User: The target is a TNT domain-containing protein from Actinomycetes, and its site consists mostly of proline-rich loops. The binder is an antibody Fv.

Target: MKPQDWAIQPRPGDPPLTLFRGKTLTELPPGTEIDRYGEPSGNLTYAAGTPFERRSLVPDWVTRPYRVYRVQRPTEALTGVAIPWFEQPGGGTAFVLNRSIAELIESGHLVEIPNQVPPTRP

Starting binder: VH: EVQLVESGGGLVQPGGSLRLSCAASGFTIRSANMHWVRQAPGKGLEWVASIIALISFTSYADSVKGRFTISADTSKNTAYLQMNSLRAEDTAVYYCARDEYIFDGGYWYDLGMAYWGQGTLVTVSS VL: DIQMTQSPSSLSASVGDRVTITCRASQSIYNELAWYQQKPGKAPKLLIYSASRLQSGVPSRFSGSRSGTDFTLTISSLQPEDFATYYCQQLWDTDVYTFGQGTKVEIK

The two are predicted to dock like this:
């Protein structure tokens, strides 16, 4: 079942939806862990622990602050599979959230899990 | 230089089968988003199917679901379209195409189908 | 599926004319639209991507723009080599691509 209109959009500075395949609106259940390289002002996340090379991100993003979040309340997201890009294999599962991570933390939908180590070392 | 060369077109009876090939050079097909697009005589372009082999992604137009199968043999750098249960309305020139993406000025752009083969004619004659 | 409604289906114009071709998406697709040119007996050629960005090697008389779900391809001064059929294609739903039905441009 495909969405007829994807209102969810990446925040400025995040990759566009065209880098992902099999996009479907979904609801992340409480307990789901998602992560991100970069500031919580964005809304692009991945299944926690996804190796960097599976994300279709510009290579210099690997040095950005890495954070993991836990879903506290059911949270709407657009899910998709990252394509191969930047000579990296892609294939990671992305979740584009309906608001920024910062907004979702403020509303109680997400909480940051402290002291997490990035899954891919340079 | 990116090149796409289709082959396998021909005359086939309704209900028959045909396999098209798209031989790629100048890039590795395994990580590319590859398409089949067809054009019936005097008609417009119709997307048929897509594949990205590396992530096991395929998709199909409703008009061909259940009848056509897109695949890739990465060792031969070749994409295929297996066409079964052919109908008169499947008569078309079938093009192979590849997407292009660029990163420019800090942003990704999807160019769409930047590379096309010259096509192969499939005629389904009753 | 996202329907792309292209108009007109055909037009005739003189060399030097400004030509405008439109494409309307059945839903928001943001800037995820490409324009192609196809000459008889040839494969399509990419002209415009991301609604308004010119592909390398395409003459500057071609331009693209967007207003909501309405997209426009403009040829500012039609040349004899622009006799072709033009197609838009949405790139928003990358699981199910769709093209407009085409606009045939004929030179008088």
């Amino acid at each position: 079942m495909k969405p007829q209109d994807w209102a969810i959009q990446p925040r400025p500075g995040d990759p566009p939806l065209t880098l992902f395949r099999g996009k479907t609106l979904t609801e992340l259940p409480p307990g789901t862990e998602i992560d991100r390289y970069g500031e919580p002002s964005g809304n692009l996340t991945y299944a926690a622990g996804t190796p960097f090379e599976r994300r279709s991100l510009v290579p210099d993003w690997v040095t950005r602050p890495y954070r993991v979040y836990r879903v506290q309340r059911p949270t709407e997201a657009l899910t998709g599979v990252a394509i191969p890009w930047f000579e990296q294999p892609g294939g990671g599962t992305a979740f584009v959230l309906n608001r920024s991570i910062a907004e979702l933390i403020e509303s109680g939908h997400l909480v940051e899990i402290p002291n997490q180590v990035p899954p891919t070392r340079p | 230089e990116v090149q796409l060369v289709e082959s396998g077109g021909g005359l086939v009876q309704p209900g028959g089968s045909l396999r098209l090939s798209c031989a790629a050079s100048g890039f590795t097909i395994r990580s590319a988003n590859m398409h089949w697009v067809r054009q019936a005589p005097g008609k417009g372009l119709e997307w048929v199917a897509s594949i990205i082999a590396l992530i096991s992604f395929t998709s199909y137009a409703d008009s061909v679901k259940g009848r056509f199968t897109i695949s890739a043999d990465t060792s031969k750098n070749t994409a295929y379209l297996q066409m079964n249960s052919l109908r008169a309305e499947d008569t078309a020139v079938y093009y192979c195409a590849r997407d292009e993406y660029i990163f420019d000025g800090g942003y990704w752009y999807d160019l769409g189908m930047a590379y096309w083969g010259q096509g192969t004619l499939v005629t389904v004659s009753s | 599926d996202i329907q792309m409604t292209q108009s007109p289906s055909s037009l005739s114009a003189s060399v030097g004319d400004r030509v405008t071709i439109t494409c309307r998406a059945s839903q928001s697709i943001y800037n995820e639209l490409a324009w192609y040119q196809q000459k008889p007996g040839k494969a399509p050629k990419l002209l415009i991507y991301s609604a308004s960005r010119l592909q390398s090697g395409v003459p500057s008389r071609f331009s693209g723009s967007r207003s909501g779900t309405d997209f426009t391809l403009t040829i500012s001064s039609l040349q004899p080599e622009d006799f072709a059929t033009y197609y838009c294609q949405q790139l928003w739903d990358t699981d199910v691509y769709t093209f407009g039905q085409g606009t045939k441009v004929e030179i008088k």

Model: Every structure and change in binding here is computed, not measured. Numbering runs sequentially along each chain.

User: Heavy-chain W108 touches target P15, P16, L19, V58, W85 and F86; light-chain S28 grazes target D5. Could W108L/S28H give a tighter hold?

Model: No, the predicted hold is looser. L108 keeps only target P16, L19 and W85, and H28 finds no lasting partner. Leucine probably underfills this hydrophobic patch.

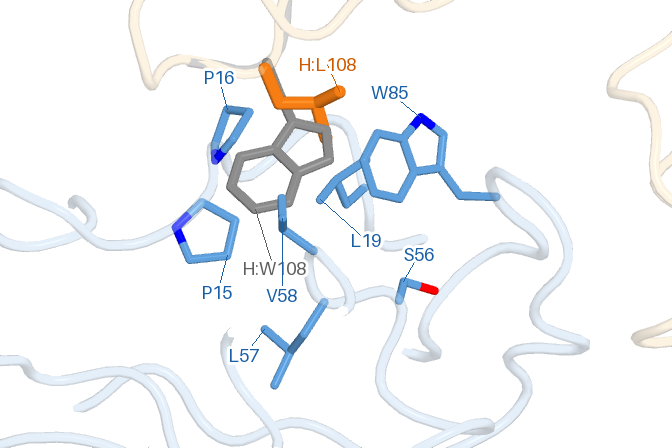
Heavy-chain W108L (old side chain gray, new orange) is shown with target P16, L19, V58 and W85 (blue). Here and below, any dashes link polar atoms that lie close in one sampled model; the text follows the consensus of the predictions, so the two can differ.

User: Heavy-chain S31 touches target P84; heavy-chain Y101 meets target L19, I83 and W85 and hydrogen-bonds to R21. Does S31Y/Y101G enhance affinity?

Model: No, predicted affinity is greatly diminished, and no reliable pose emerges. Glycine may leave a cavity, or the added tyrosine may crowd the interface.

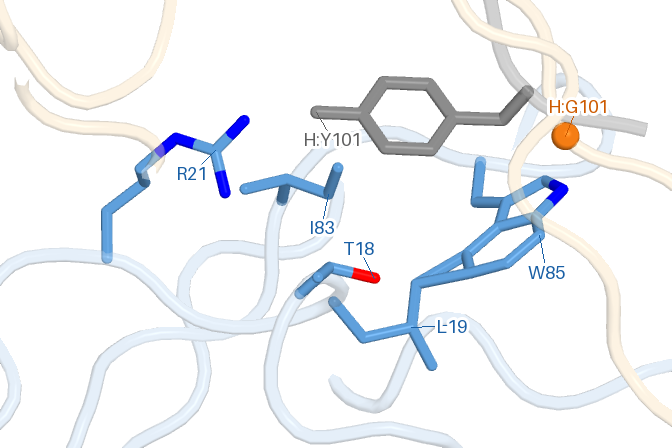
Heavy-chain Y101G is shown with target L19, R21, I83 and W85.

User: Heavy-chain I102 grazes target W85; light-chain T94 touches target T18 and R21 and hydrogen-bonds to K23. Is I102Y/T94Y worth keeping?

Model: No, predicted binding declines sharply. The binder's placement is uncertain, so crowding by either new ring is only a guess.

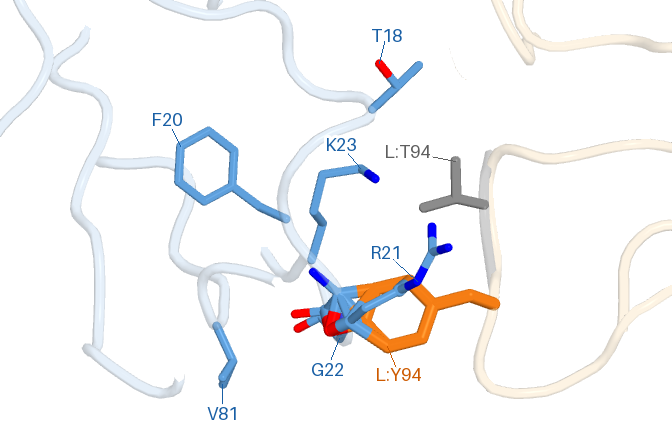
Light-chain T94Y is shown with target T18, R21 and K23.

User: Heavy-chain L54 rests against target P84 and P89; light-chain S28 grazes target D5. What affinity change is expected for L54Y/S28T?

Model: A predicted increase, making this the running best. Both positions keep their partners, and light-chain Y30 gains a hydrogen bond to target Q9. Aromatic rings stack well against proline, which may help, though either substitution could be responsible.

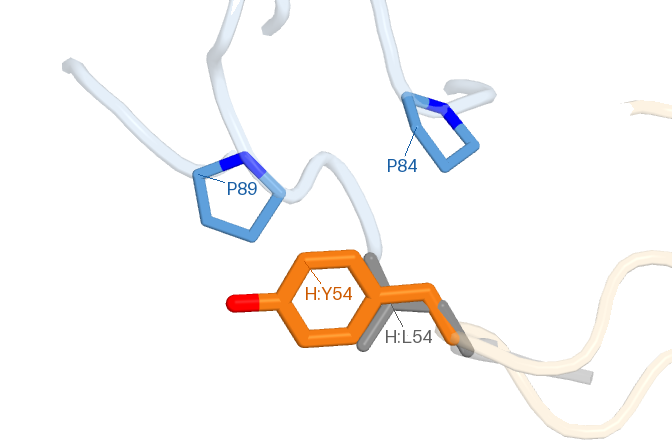
Heavy-chain L54Y is shown with target P84 and P89.

User: Heavy-chain I55 touches target R21, V81 and P84; light-chain D95 brushes target G22. Does I55G/D95E hold on as well?

Model: Yes, even better in the prediction, so both carry forward. The pose shifts: G55 skims target P84, and E95 forms a salt bridge with target R21, plausibly through its longer reach. Heavy-chain R30 pairs with target E87, and heavy-chain Y54 trades target P84 for E87 and Q88. Heavy-chain I52 and Y101 release target R21.

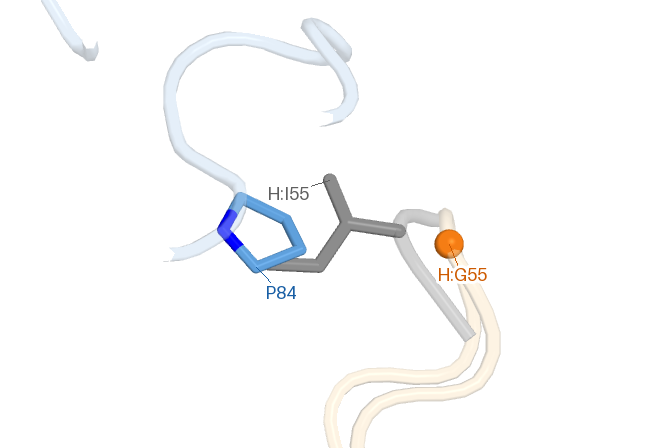
Heavy-chain I55G is shown with target P84, the old binder overlaid on the new pose.

User: Heavy-chain I52 touches target P84; heavy-chain Y107 lies against target R11 and P12. Could I52M/Y107I tighten the hold?

Model: No, the modelled hold is much looser. In a shifted pose, M52 retains target P84, but I107 disengages and light-chain R66 loses a salt bridge to target D5. Losing the ring's packing may be the cause.

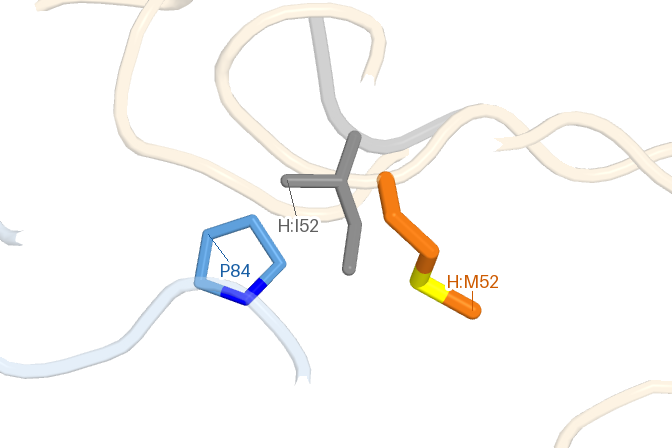
Heavy-chain I52M is shown with target P84, the old binder overlaid on the new pose.

User: Heavy-chain Y101 now touches target P16, L19 and W85; light-chain Y30 meets target D5 and Q9. Does Y101R/Y30T enhance affinity?

Model: No, predicted affinity is comparable, and the running best stands. R101 keeps target P16 and W85 and hydrogen-bonds to T18, including its backbone, while light-chain T30 loses steady contact. The new bonds may offset lost packing.

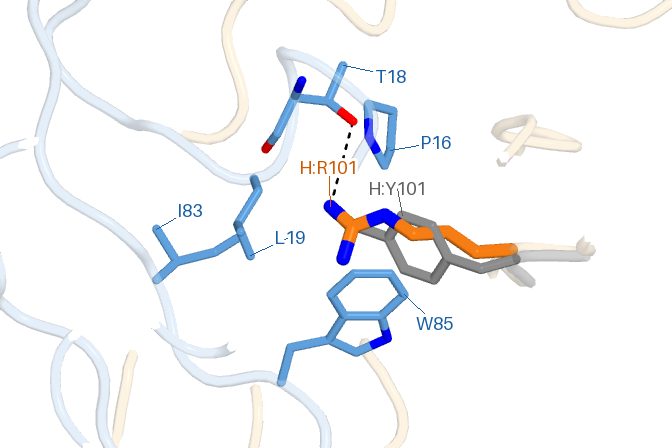
Heavy-chain Y101R is shown with target P16, T18 and W85.

User: Heavy-chain Y54 touches target E87, Q88 and P89, hydrogen-bonding to E87's backbone; heavy-chain W108 covers target P16, V58, W85 and F86. What is expected for Y54D/W108I?

Model: A large decrease in predicted affinity, with a different pose. Heavy-chain D54 touches target P89 and forms a salt bridge with target R54; I108 meets target T18, L19 and W85. These contacts apparently cannot replace two broad aromatic surfaces.

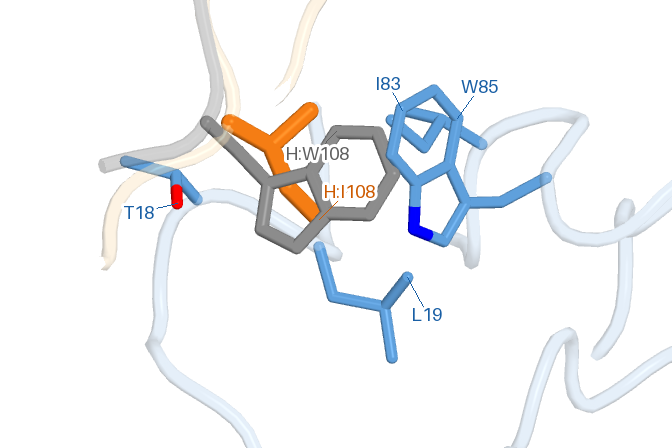
Heavy-chain W108I is shown with target T18, L19 and W85, the old binder overlaid on the new pose.

User: Heavy-chain G55 skims target P84; light-chain W92 touches target L17, K23 and L78, its backbone hydrogen-bonding to K23. Is G55F/W92Q worth adopting?

Model: No, computed binding declines steeply, with no dependable pose. Glutamine may sacrifice hydrophobic packing, or phenylalanine may not fit.

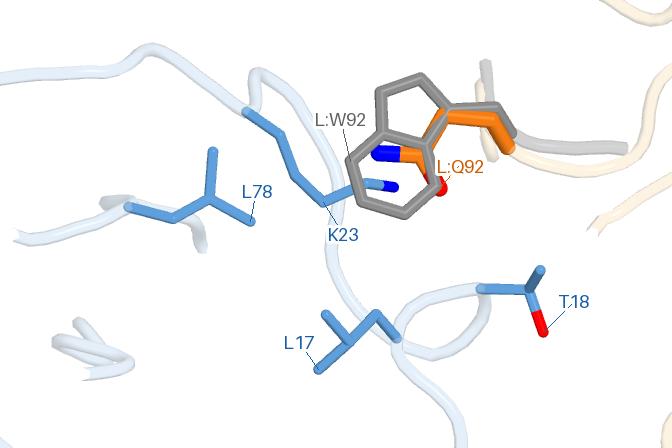
Light-chain W92Q is overlaid on the earlier pose beside target L17, K23 and L78.

User: Heavy-chain R30 forms a salt bridge with target E87; heavy-chain W108 covers the patch around target W85. Does R30S/W108I hold on as well?

Model: No, it is predicted to hold far less well, and its contacts are uncertain. Every design replacing W108 so far suffers, suggesting its large ring matters, though the lost charge may contribute.

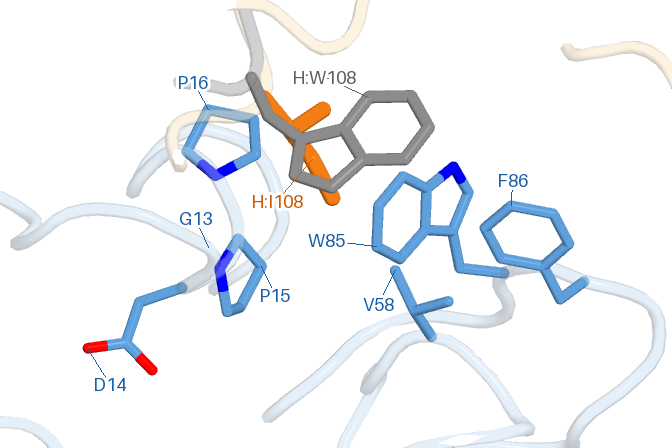
Heavy-chain W108I is overlaid on the earlier pose beside target P16, V58, W85 and F86.

User: Heavy-chain F103 grazes target G13, which shares a backbone hydrogen bond with heavy-chain G106. Could F103T/G106N give a tighter hold?

Model: No, a much looser one is predicted. No trustworthy pose explains it, but glycine may permit a loop shape that asparagine disfavors.

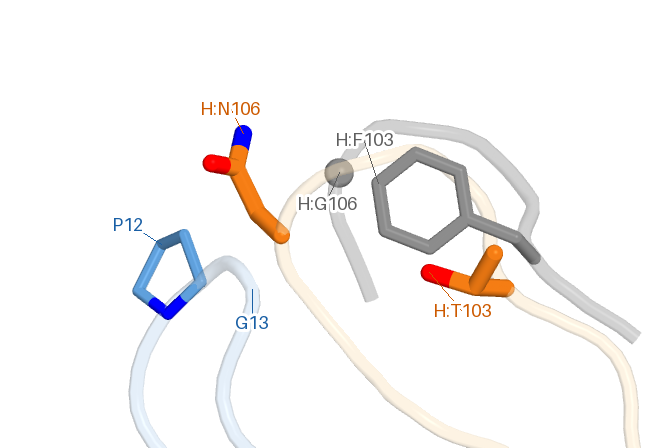
Heavy-chain F103T/G106N is overlaid on the earlier pose beside target P12 and G13.

User: Heavy-chain G55 skims target P84; heavy-chain Y107 touches target R11 and P12. Does G55K/Y107I enhance affinity?

Model: No, modelled affinity is greatly diminished. The pose shifts and K55 reaches target P89, but I107 again disengages, and heavy-chain Y101 loses target W85. The repeat points toward Y107's ring, without clearing the lysine.

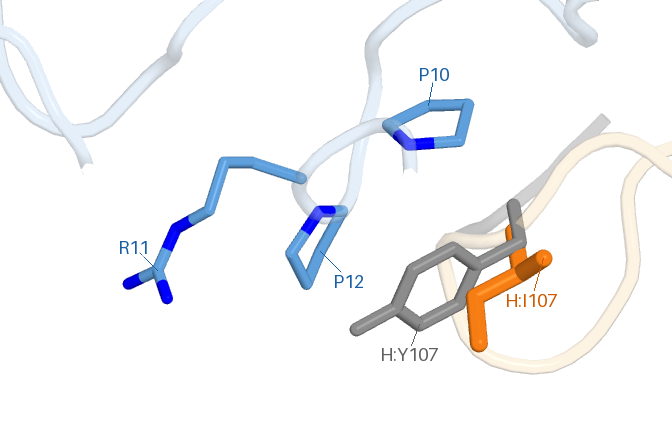
Heavy-chain Y107I is shown with target P10, R11 and P12.

User: Heavy-chain S31 brushes target E87; light-chain E95 forms a salt bridge with target R21. Is S31R/E95R worth keeping?

Model: No, predicted binding falls sharply. The pose is unresolved, but reversing the charge beside target R21 plausibly turns attraction into repulsion.

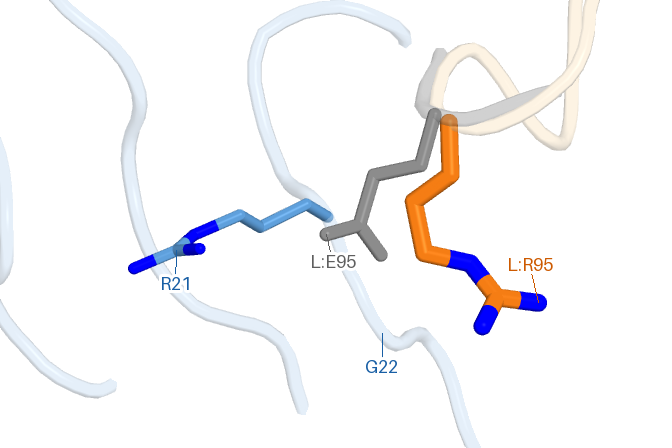
Light-chain E95R is overlaid on the earlier pose beside target R21 and G22.

User: Heavy-chain F57 touches target R21, I83 and P84; light-chain T94 touches target T18. What affinity change is expected for F57Y/T94V?

Model: A predicted increase, giving a new running best. Y57 keeps the same partners, V94 adds target R21 and I83, and light-chain E95 gains a hydrogen bond to target G22's backbone. Valine, threonine's nonpolar look-alike, may suit target I83 better, though the tyrosine could also help.

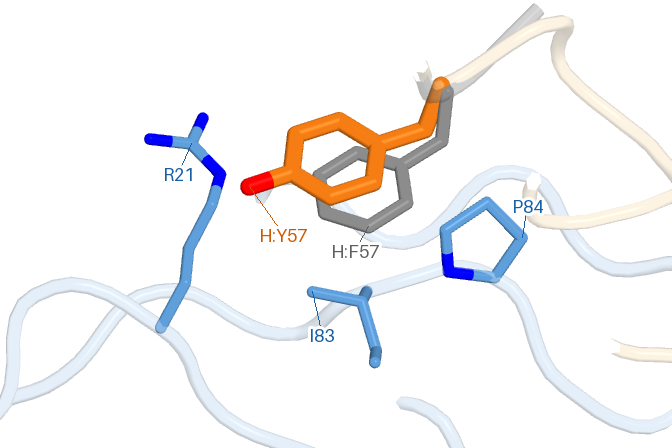
Heavy-chain F57Y is shown with target R21, I83 and P84.

User: Heavy-chain D110 and light-chain E32 both touch target T18, D110 with a hydrogen bond. Does D110L/E32D hold on as well?

Model: No, its computed hold is far weaker. Both still touch target T18, but leucine cannot supply that bond. Heavy-chain Y101 bonds there instead, while contacts with target R11, G22 and L78 are lost. The original acids may help position the surrounding loops.

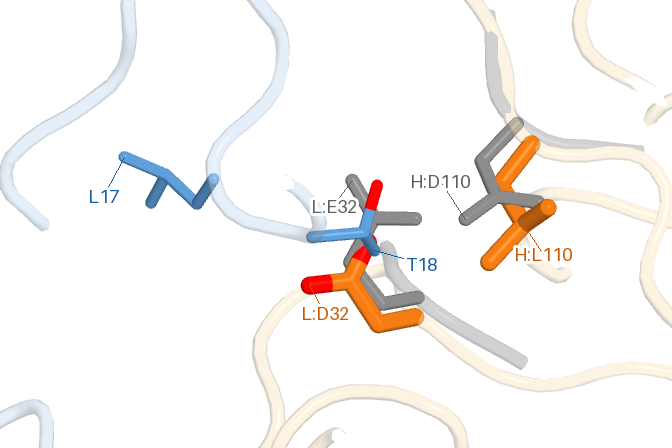
Heavy-chain D110L and light-chain E32D are shown with target L17 and T18.

User: Heavy-chain Y54 touches target E87, Q88 and P89; light-chain E95 meets target R21 and hydrogen-bonds to G22's backbone. Could Y54I/E95Q tighten the hold?

Model: No, the predicted hold is much looser. I54 trades target P89 for P84, and Q95 keeps target R21 without the G22 bond. Packing also lapses between heavy-chain R30 and target E87, and between heavy-chain Y107 and target R11. Losing the ring, the charge or both may explain it.

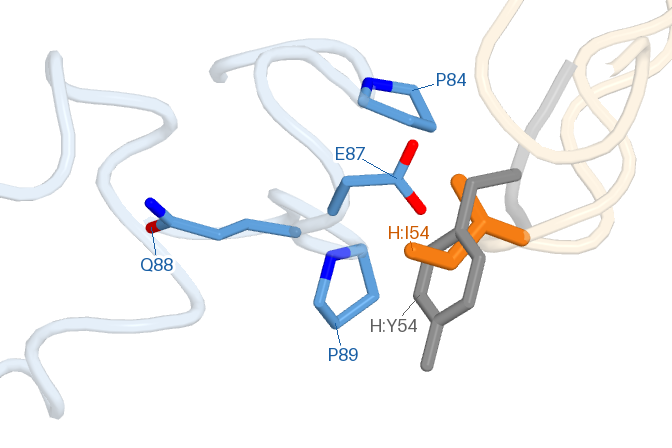
Heavy-chain Y54I is shown with target P84, E87, Q88 and P89.

User: Which design is best overall?

Model: The one carrying heavy-chain L54Y/I55G/F57Y and light-chain S28T/T94V/D95E. It is predicted to bind far better than the start, with a confidently modelled interface.

Its sequence: VH: EVQLVESGGGLVQPGGSLRLSCAASGFTIRSANMHWVRQAPGKGLEWVASIIAYGSYTSYADSVKGRFTISADTSKNTAYLQMNSLRAEDTAVYYCARDEYIFDGGYWYDLGMAYWGQGTLVTVSS VL: DIQMTQSPSSLSASVGDRVTITCRASQTIYNELAWYQQKPGKAPKLLIYSASRLQSGVPSRFSGSRSGTDFTLTISSLQPEDFATYYCQQLWDVEVYTFGQGTKVEIK

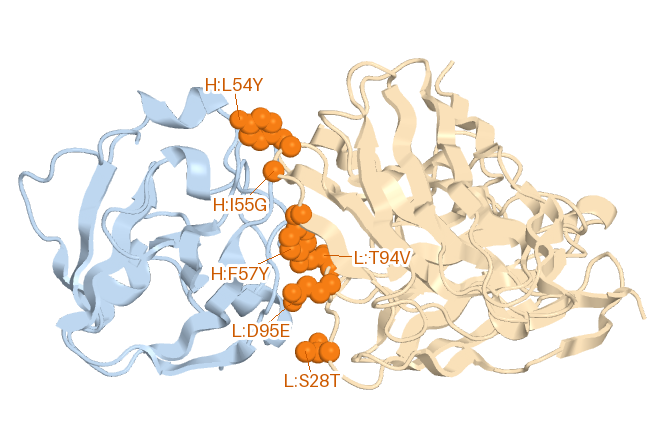
The whole complex shows the target pale blue, the binder pale orange and the substituted side chains as orange spheres.

User: What does this target want from a binder?

Model: The predictions favor aromatic side chains on its prolines and hydrophobic patches: heavy-chain W108 on target P16, V58, W85 and F86; heavy-chain Y107 on target R11 and P12; heavy-chain Y54 and Y57 along the target loop from I83 to P89; and light-chain W92 on target L17 and L78. Heavy-chain position 101 seems to need a long side chain, tyrosine or arginine, and light-chain position 94 a compact one such as valine.

They also favor matched polar partners: heavy-chain R30 with target E87, light-chain E95 with target R21 and G22, and heavy-chain D110 with target T18.

They disfavor swapping those rings for smaller side chains, removing those charges, or enlarging heavy-chain G55 or G106. Because substitutions come in pairs throughout, each position's individual role remains an inference.